How can a nanobody grip a surface that mixes hydrophobic side chains with charges and exposed backbone? This site, on a DUF3237 domain protein from leotiomyceta, presented all three across a short helix, strands and proline-bearing loops.

The target sequence was: MAGFPSLKPAFTVRVAVDAPFPVGSHHRKAPLVVVPMVGGTVISEPGFTPALNAKFEGIGNDYIRNDPDGKYMRLNAHGVVKTDDDALIYIHYQGTVNLTEGVVKALSGQAGDAETPYGDSFTSFNIETGDERYKDLENGVFVGQGHFVTKTGEKAIVEYKVSQVVLG

The starting nanobody was: QVQLQESGGGLVQAGGSLRLSCAASGTDFAIYVNGWYRQAPGKQREWVAGIIGADKTLYADFVKGRFTISRDNAKNTVFLQMNSLKPEDTAVYYCNRTALGAVDGKDPWGKGTQVTVSS

Co-folded model of the target and the binder:
């Protein structure tokens, strides 16, 4: 073993997003776009503990910076999920989206019904909760691989397959 | 709300070229995909090309290799260079913009600019 960590499947995050607020910026080259997170789920993979069956509660936001060259956007998303047994869990993720032809077409309404490939978005997840049943989530290091799913007449979904970083 | 204005259309013979211009003042090119669209009589408006940021360009399959989208930041202008024109390219051409994630909400359409390609 060369000291590299391993990844173990943990949970899938699905986020329904609403129309962006293109705030912009006078002093930064990478302008701010705020995207509401208006629904979605967090469901654990079989064998992952603690088991998660949660829905997004209220409205979160992704505070996104668009690179001036048009190649990437930089994510900074914050939301709360409520489990089916009434725990509240804070989820924060940061990462990148590679603005491939497929991703830009999907997110600008030019792709119709489409799925982009996994690998266009990579994220890290930070998790906090005061609920003792879920406290071990705070001790994990989690990384996700994402893609976008669009259907005509429905909100766009970003889906992340999230793995826990474990001993290699 | 920003309404972009198109110009540069005209009558050209098949095989010819035209360059369309889109006045885009007030547009942050890092936020918006600036796009060209076209609508032939009796057909739905269809997307042709898009540009976001400095380096990212996109094209519909039916124009790849023939059309080039570009921009001039100093003039706040987006261009569509149309080469190897075919009679099937005859349409009114429109520009518009979309923020990423705004799959439905575009600014109001302008008048467009007529491109007519004779055989």
């Amino acid at each position: 073993m060369a000291g590299f960590p391993s990844l173990k499947p943990a949970f899938t995050v699905r986020v329904a997003v609403d129309a962006p607020f293109p705030v912009g910026s006078h002093h930064r080259k990478a302008p701010l776009v705020v995207v509401p997170m208006v629904g979605g789920t967090v469901i654990s993979e079989p064998g992952f503990t603690p088991a998660l069956n949660a829905k997004f509660e209220g409205i979160g936001n992704d505070y996104i910076r668009n690179d001036p060259d048009g190649k990437y956007m930089r994510l900074n998303a914050h939301g709360v999920v409520k489990t089916d047994d009434d725990a509240l869990i804070y989820i924060h993720y940061q990462g990148t989206v590679n603005l491939t032809e497929g991703v830009v077409k999907a997110l600008s309404g030019q792709a119709g019904d489409a799925e982009t490939p996994y690998g266009d978005s990579f994220t890290s997840f930070n998790i906090e909760t005061g609920d003792e049943r879920y406290k071990d989530l705070e001790n994990g290091v989690f990384v996700g691989q994402g893609h976008f799913v669009t259907k005509t007449g429905e909100k766009a979904i970003v889906e992340y397959k999230v793995s826990q970083v474990v001993l290699g | 709300q920003v309404q972009l204005q198109e110009s540069g259309g005209g009558l050209v013979q098949a095989g010819g070229s035209l360059r369309l211009s889109c006045a885009a003042s007030g547009t942050d090119f890092a936020i918006y995909v600036n796009g060209w669209y076209r609508q032939a009589p009796g057909k739905q408006r269809e997307w042709v090309a898009g540009i976001i940021g400095a380096d990212k360009t996109l094209y519909a399959d039916f124009v790849k290799g023939r059309f080039t989208i570009s921009r001039d930041n100093a003039k706040n202008t987006v261009f569509l260079q149309m080469n190897s024109l075919k009679p099937e390219d005859t349409a009114v051409y429109y520009c518009n913009r979309t923020a990423l994630g705004a799959v439905d909400g575009k600014d109001p359409w302008g008048k467009g600019t007529q491109v007519t390609v004779s055989s």

Every structure and outcome here was predicted, and none rests on a binding measurement. Each candidate was made from the best design so far, the baseline, and compared with it.

## Candidate 1

We begin in the binder's CDR3, with L100I and K106L. L100 lay against target L99, V104 and L107, while K106 grazed target S108 and Q110.

The pair ranked worse. Isoleucine lost target V104, so its branching may have fitted the helix less well, though either change could have been responsible.

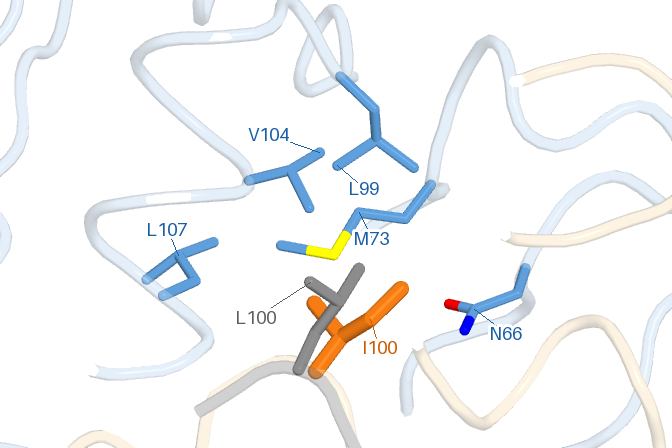
L100I is shown near target L99, V104 and L107, with the old side chain gray, the new one orange and target residues blue. Each close-up shows one of several predicted models, with close polar atoms joined by dashes; a bond that most other predictions lack is treated as absent in the text.

## Candidate 2

G53Q and L58M took us to CDR2. G53 skimmed the target's P68–G70 loop, and L58 rested on target E101 and V104.

The predicted effect was negative. Methionine kept those partners and glutamine reached target P68, but hydrogen bonds to target N66 and D69 disappeared. Perhaps replacing glycine disturbed the backbone.

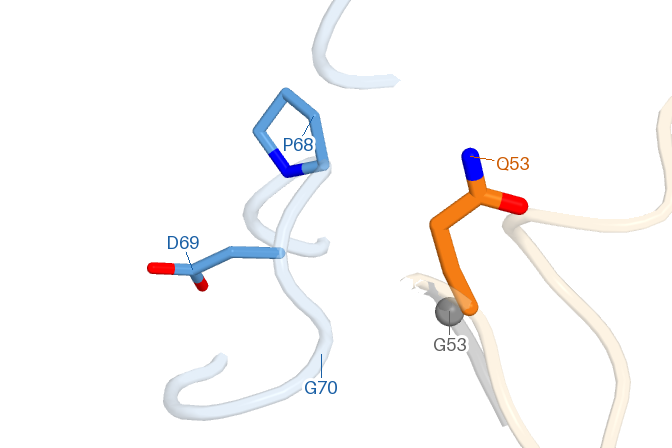
G53Q is shown beside target P68, D69 and G70.

## Candidate 3

Next came I52L and L58V. I52 only brushed target D69 and G70, while L58 met target E101 and V104.

This candidate ranked better and became the baseline. Leucine settled against target G70, and valine kept both helix contacts. The pair plausibly improved the fit while staying hydrophobic.

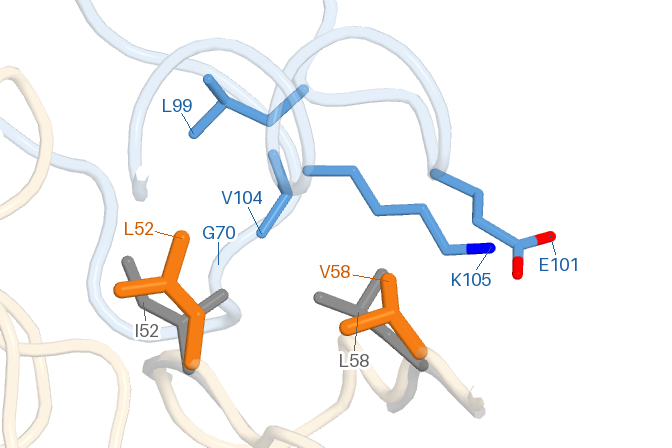
L58V and I52L are shown with target G70, E101 and V104.

## Candidate 4

K56R was paired with G101L. K56 touched target G70 and hydrogen-bonded to the backbone of target L99; G101 shared a backbone hydrogen bond with target L107.

The result was a predicted gain, and both changes were carried forward. Those contacts survived, arginine added target K71, T100 and V104, and leucine lay against target V35 and L107. The extra packing probably outweighed a lost salt bridge between binder K64 and target E101.

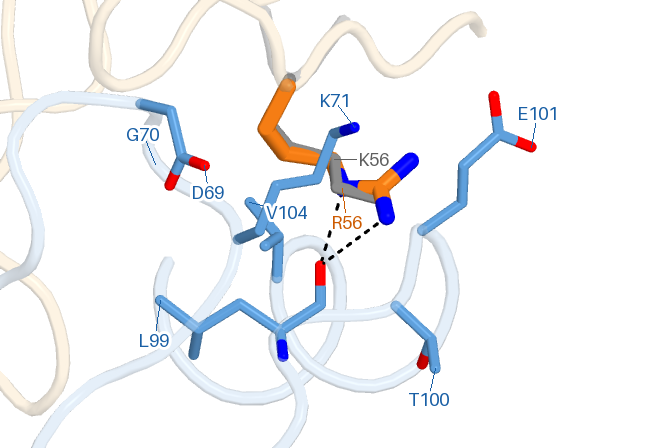
K56R is shown among target G70, K71, L99, T100 and V104.

## Candidate 5

Now consider D55E, T98V and A102D. D55 made a backbone hydrogen bond with the similarly charged target D69. T98 touched target S108, and A102 target P20.

Together they ranked better, giving a new baseline. Glutamate stayed near target D69 but formed a salt bridge with target K71, presumably through its longer reach. The other changes kept their partners and may also have contributed.

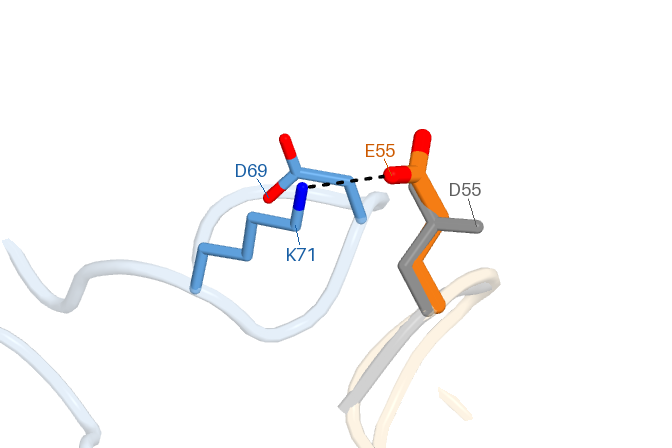
D55E is shown with target D69 and K71.

## Candidate 6

G53A came with Y59R. G53 sat at the edge of the target's P68–G70 loop, and the Y59 backbone hydrogen-bonded to target E101 and K105.

These changes were expected to hurt. Alanine added little contact, and CDR2 lost backbone hydrogen bonds to target P68, D69 and E101. Even a methyl group may have reshaped this turn.

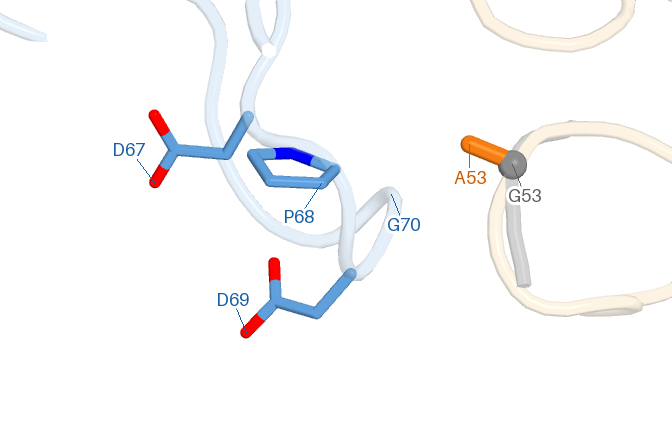
G53A is shown against target D67 through G70.

## Candidate 7

Here I31W joined L100I. I31, in CDR1, contacted target P22, P31 and V33; L100 contacted target L99 and L107.

The ranking hardly moved, so the baseline stayed. Tryptophan spread across target P20, V33, V35, I64, N66 and M73, but isoleucine lost target L99, and binder Y37 lost its hydrogen bond to target Q110. Gains and losses apparently cancelled.

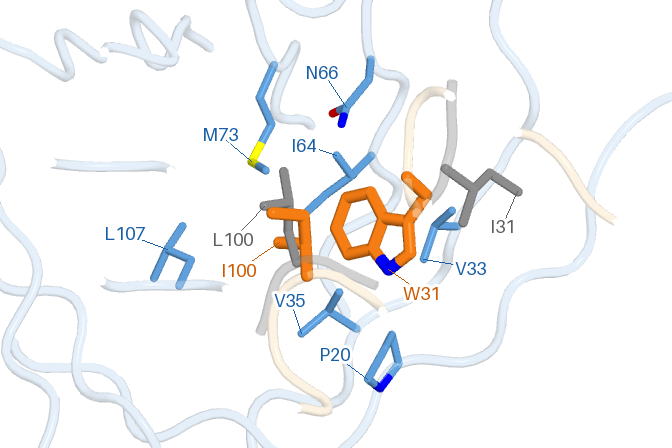
I31W and L100I are shown with target P20, V33, V35, M73 and L107.

## Candidate 8

What about A54R with E55Y? A54 and E55 made backbone hydrogen bonds with target P68 and D69 respectively, and E55 paired with target K71.

The predicted effect was neutral, and neither was kept. Both backbone bonds remained, arginine touched target D69, and tyrosine lay against target D69 and K71. Packing may have compensated for the salt bridge.

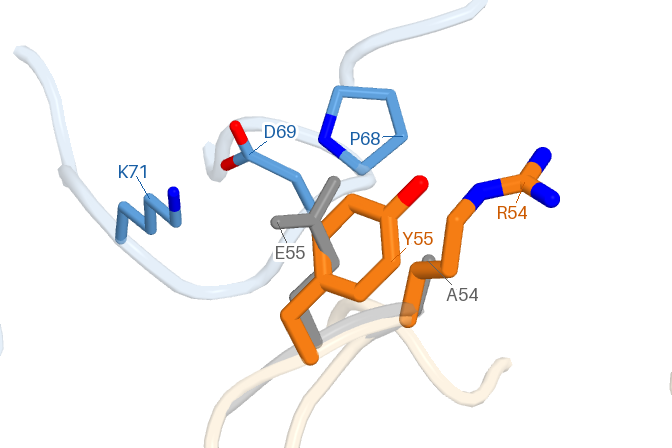
E55Y and A54R are shown beside target P68, D69 and K71.

## Candidate 9

I31V, G53T and R56H came together. I31 touched target P22, P31 and V33, G53 made little contact, and R56 spanned target D69, G70, L99, T100 and V104.

The predicted loss was large. Valine kept its partners, but histidine gave up target D69 and T100. Threonine hydrogen-bonded to the target D69 backbone while binder A54 and E55 lost their backbone bonds, suggesting a displaced turn.

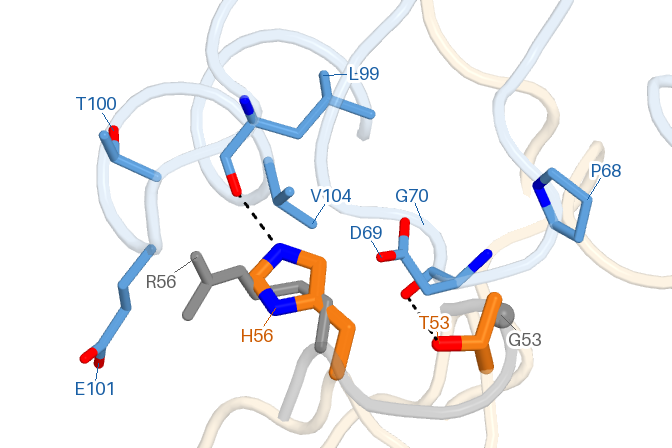
R56H and G53T are shown near target D69, G70, L99 and V104.

## Candidate 10

Then came L52H and A99E. L52 rested on target G70, while A99 scarcely reached target P20 and L107.

The candidate ranked worse, although histidine kept target G70 and glutamate met target P20 and P22. Polar groups may have suited these nonpolar surroundings poorly, and binder A30 also lost its hydrogen bond to target N66.

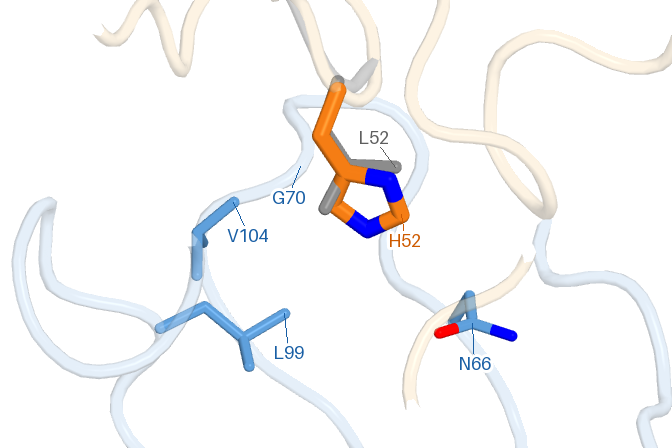
L52H is shown with target N66, G70, L99 and V104.

## Candidate 11

G53A returned, this time with K106M. G53 lightly touched the target's P68–G70 loop, as K106 did target Q110.

This pair was expected to hurt badly. Neither new side chain gained much, while binder V33 left target V104 and S108, and binder L52 left target G70. The effect was probably indirect, since contacts at the changed positions explain little.

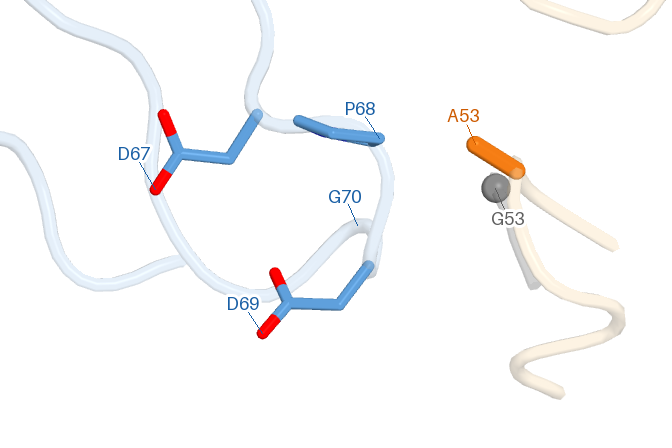
G53A is shown beside target D67, P68, D69 and G70.

## Candidate 12

V58N accompanied D102Y. V58 sat on target E101 and V104, and D102 on target P20.

They ranked far worse. Tyrosine added target A19, but asparagine lost target V104, and binder R56 withdrew from target T100 and V104. A polar amide was likely a poor partner for that hydrophobic spot.

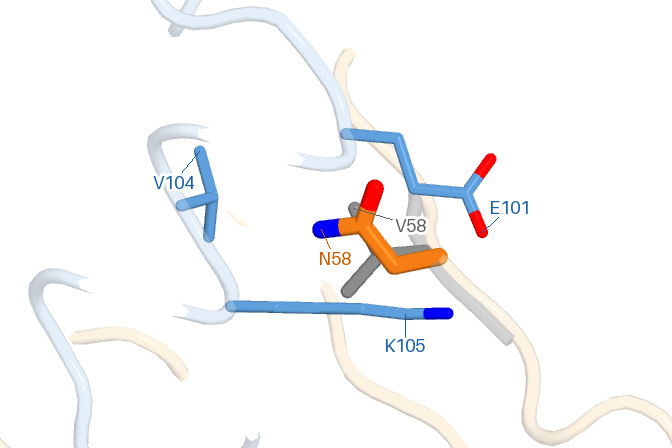
V58N is shown with target E101, V104 and K105.

## Candidate 13

Take Y32H, L52N and V58Y together. Y32 touched target P22, L52 target G70, and V58 target E101 and V104.

The predicted effect was strongly negative. Histidine and tyrosine kept their partners, but asparagine almost lost target G70. CDR1 contacts also shifted, with binder F29 engaging and binder A30 letting go. Added polarity at 52 and bulk at 58 may have tilted the binder.

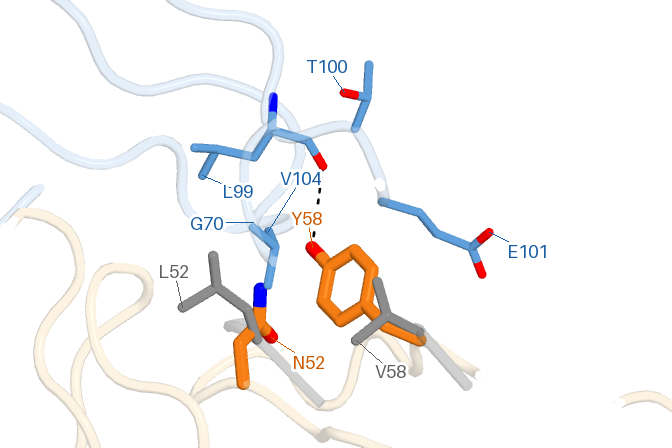
V58Y and L52N are shown near target G70, E101 and V104.

## Candidate 14

L52F and G53L changed neighbours: L52 lay on target G70, and G53 grazed the same loop.

A large predicted loss followed. Phenylalanine moved to target V104 and leucine met target N66 and G70, while binder I31, Y32 and V33 shed contacts. The added bulk plausibly pushed CDR1 out of place.

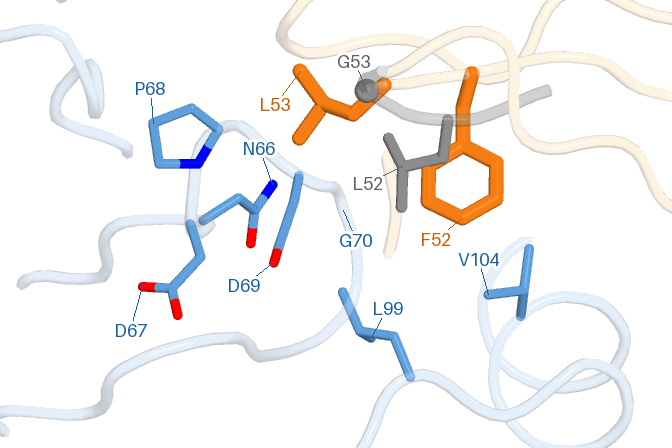
G53L and L52F are shown with target N66, G70 and V104.

## Candidate 15

A54E was combined with V103G. A54 shared a backbone hydrogen bond with target P68, and V103 touched target G109.

The candidate ranked about level, leaving the baseline unchanged. Glutamate kept the bond and leaned on target P68 and D69, while glycine made little contact. Either both positions were tolerant or their effects offset each other.

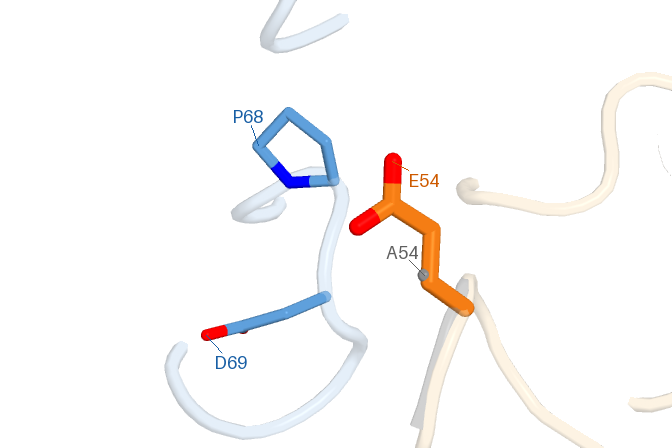
A54E is shown beside target P68 and D69.

## Candidate 16

I31E, Y32S and L100D involved CDR1 and CDR3. I31 contacted target P22, P31 and V33, Y32 target P22, and L100 target L99 and L107.

This combination ranked far worse. It could not be placed reliably on the target, so its contacts are unknown. Putting charges against hydrophobic patches was a likely cause.

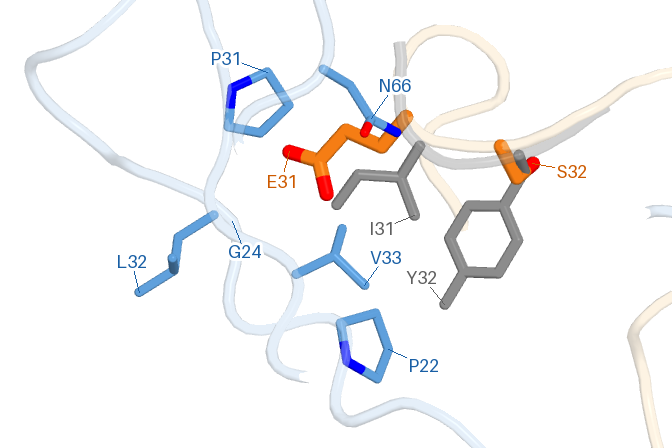
I31E and Y32S are laid onto the baseline's pose, near target P22, P31 and V33.

## What the predictions favored

Candidate 5 was the best overall, carrying I52L, D55E, K56R, L58V, T98V, G101L and A102D. It ranked far better than the start, with a confidently predicted interface.

Its sequence was: QVQLQESGGGLVQAGGSLRLSCAASGTDFAIYVNGWYRQAPGKQREWVAGILGAERTVYADFVKGRFTISRDNAKNTVFLQMNSLKPEDTAVYYCNRVALLDVDGKDPWGKGTQVTVSS

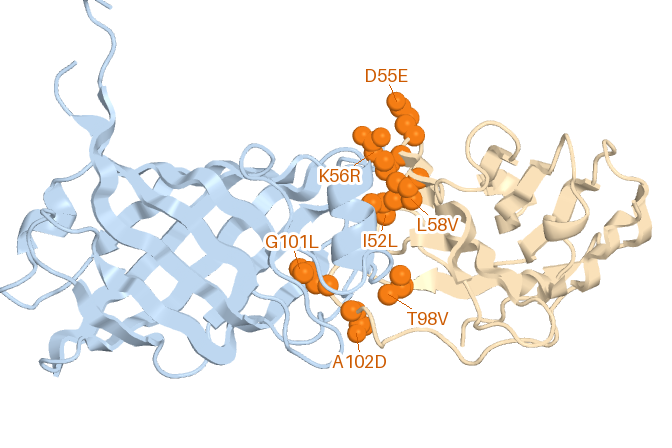
The final complex is shown with the target pale blue, the binder pale orange and side chains differing from the start as orange spheres.

So what did this target want? Changes always came in groups, so preferences at single positions remain inferences. In the binder's CDR2, the predictions favored modest aliphatic side chains, leucine at 52 and valine at 58, with arginine at 56 reaching from the target's loop to its helix. Positions 54 and 55 supplied backbone hydrogen bonds and accepted varied side chains.

Elsewhere, the favored design placed binder I31 and Y32 on the target's prolines, and binder L100 and L101 around target L107, with framework Y37 and W47 meeting target Q110.

The predictions argued against polar or aromatic residues at binder 52 and 58, and against acids at 31 and 100. They consistently favored keeping glycine at 53, since every candidate that replaced it ranked worse.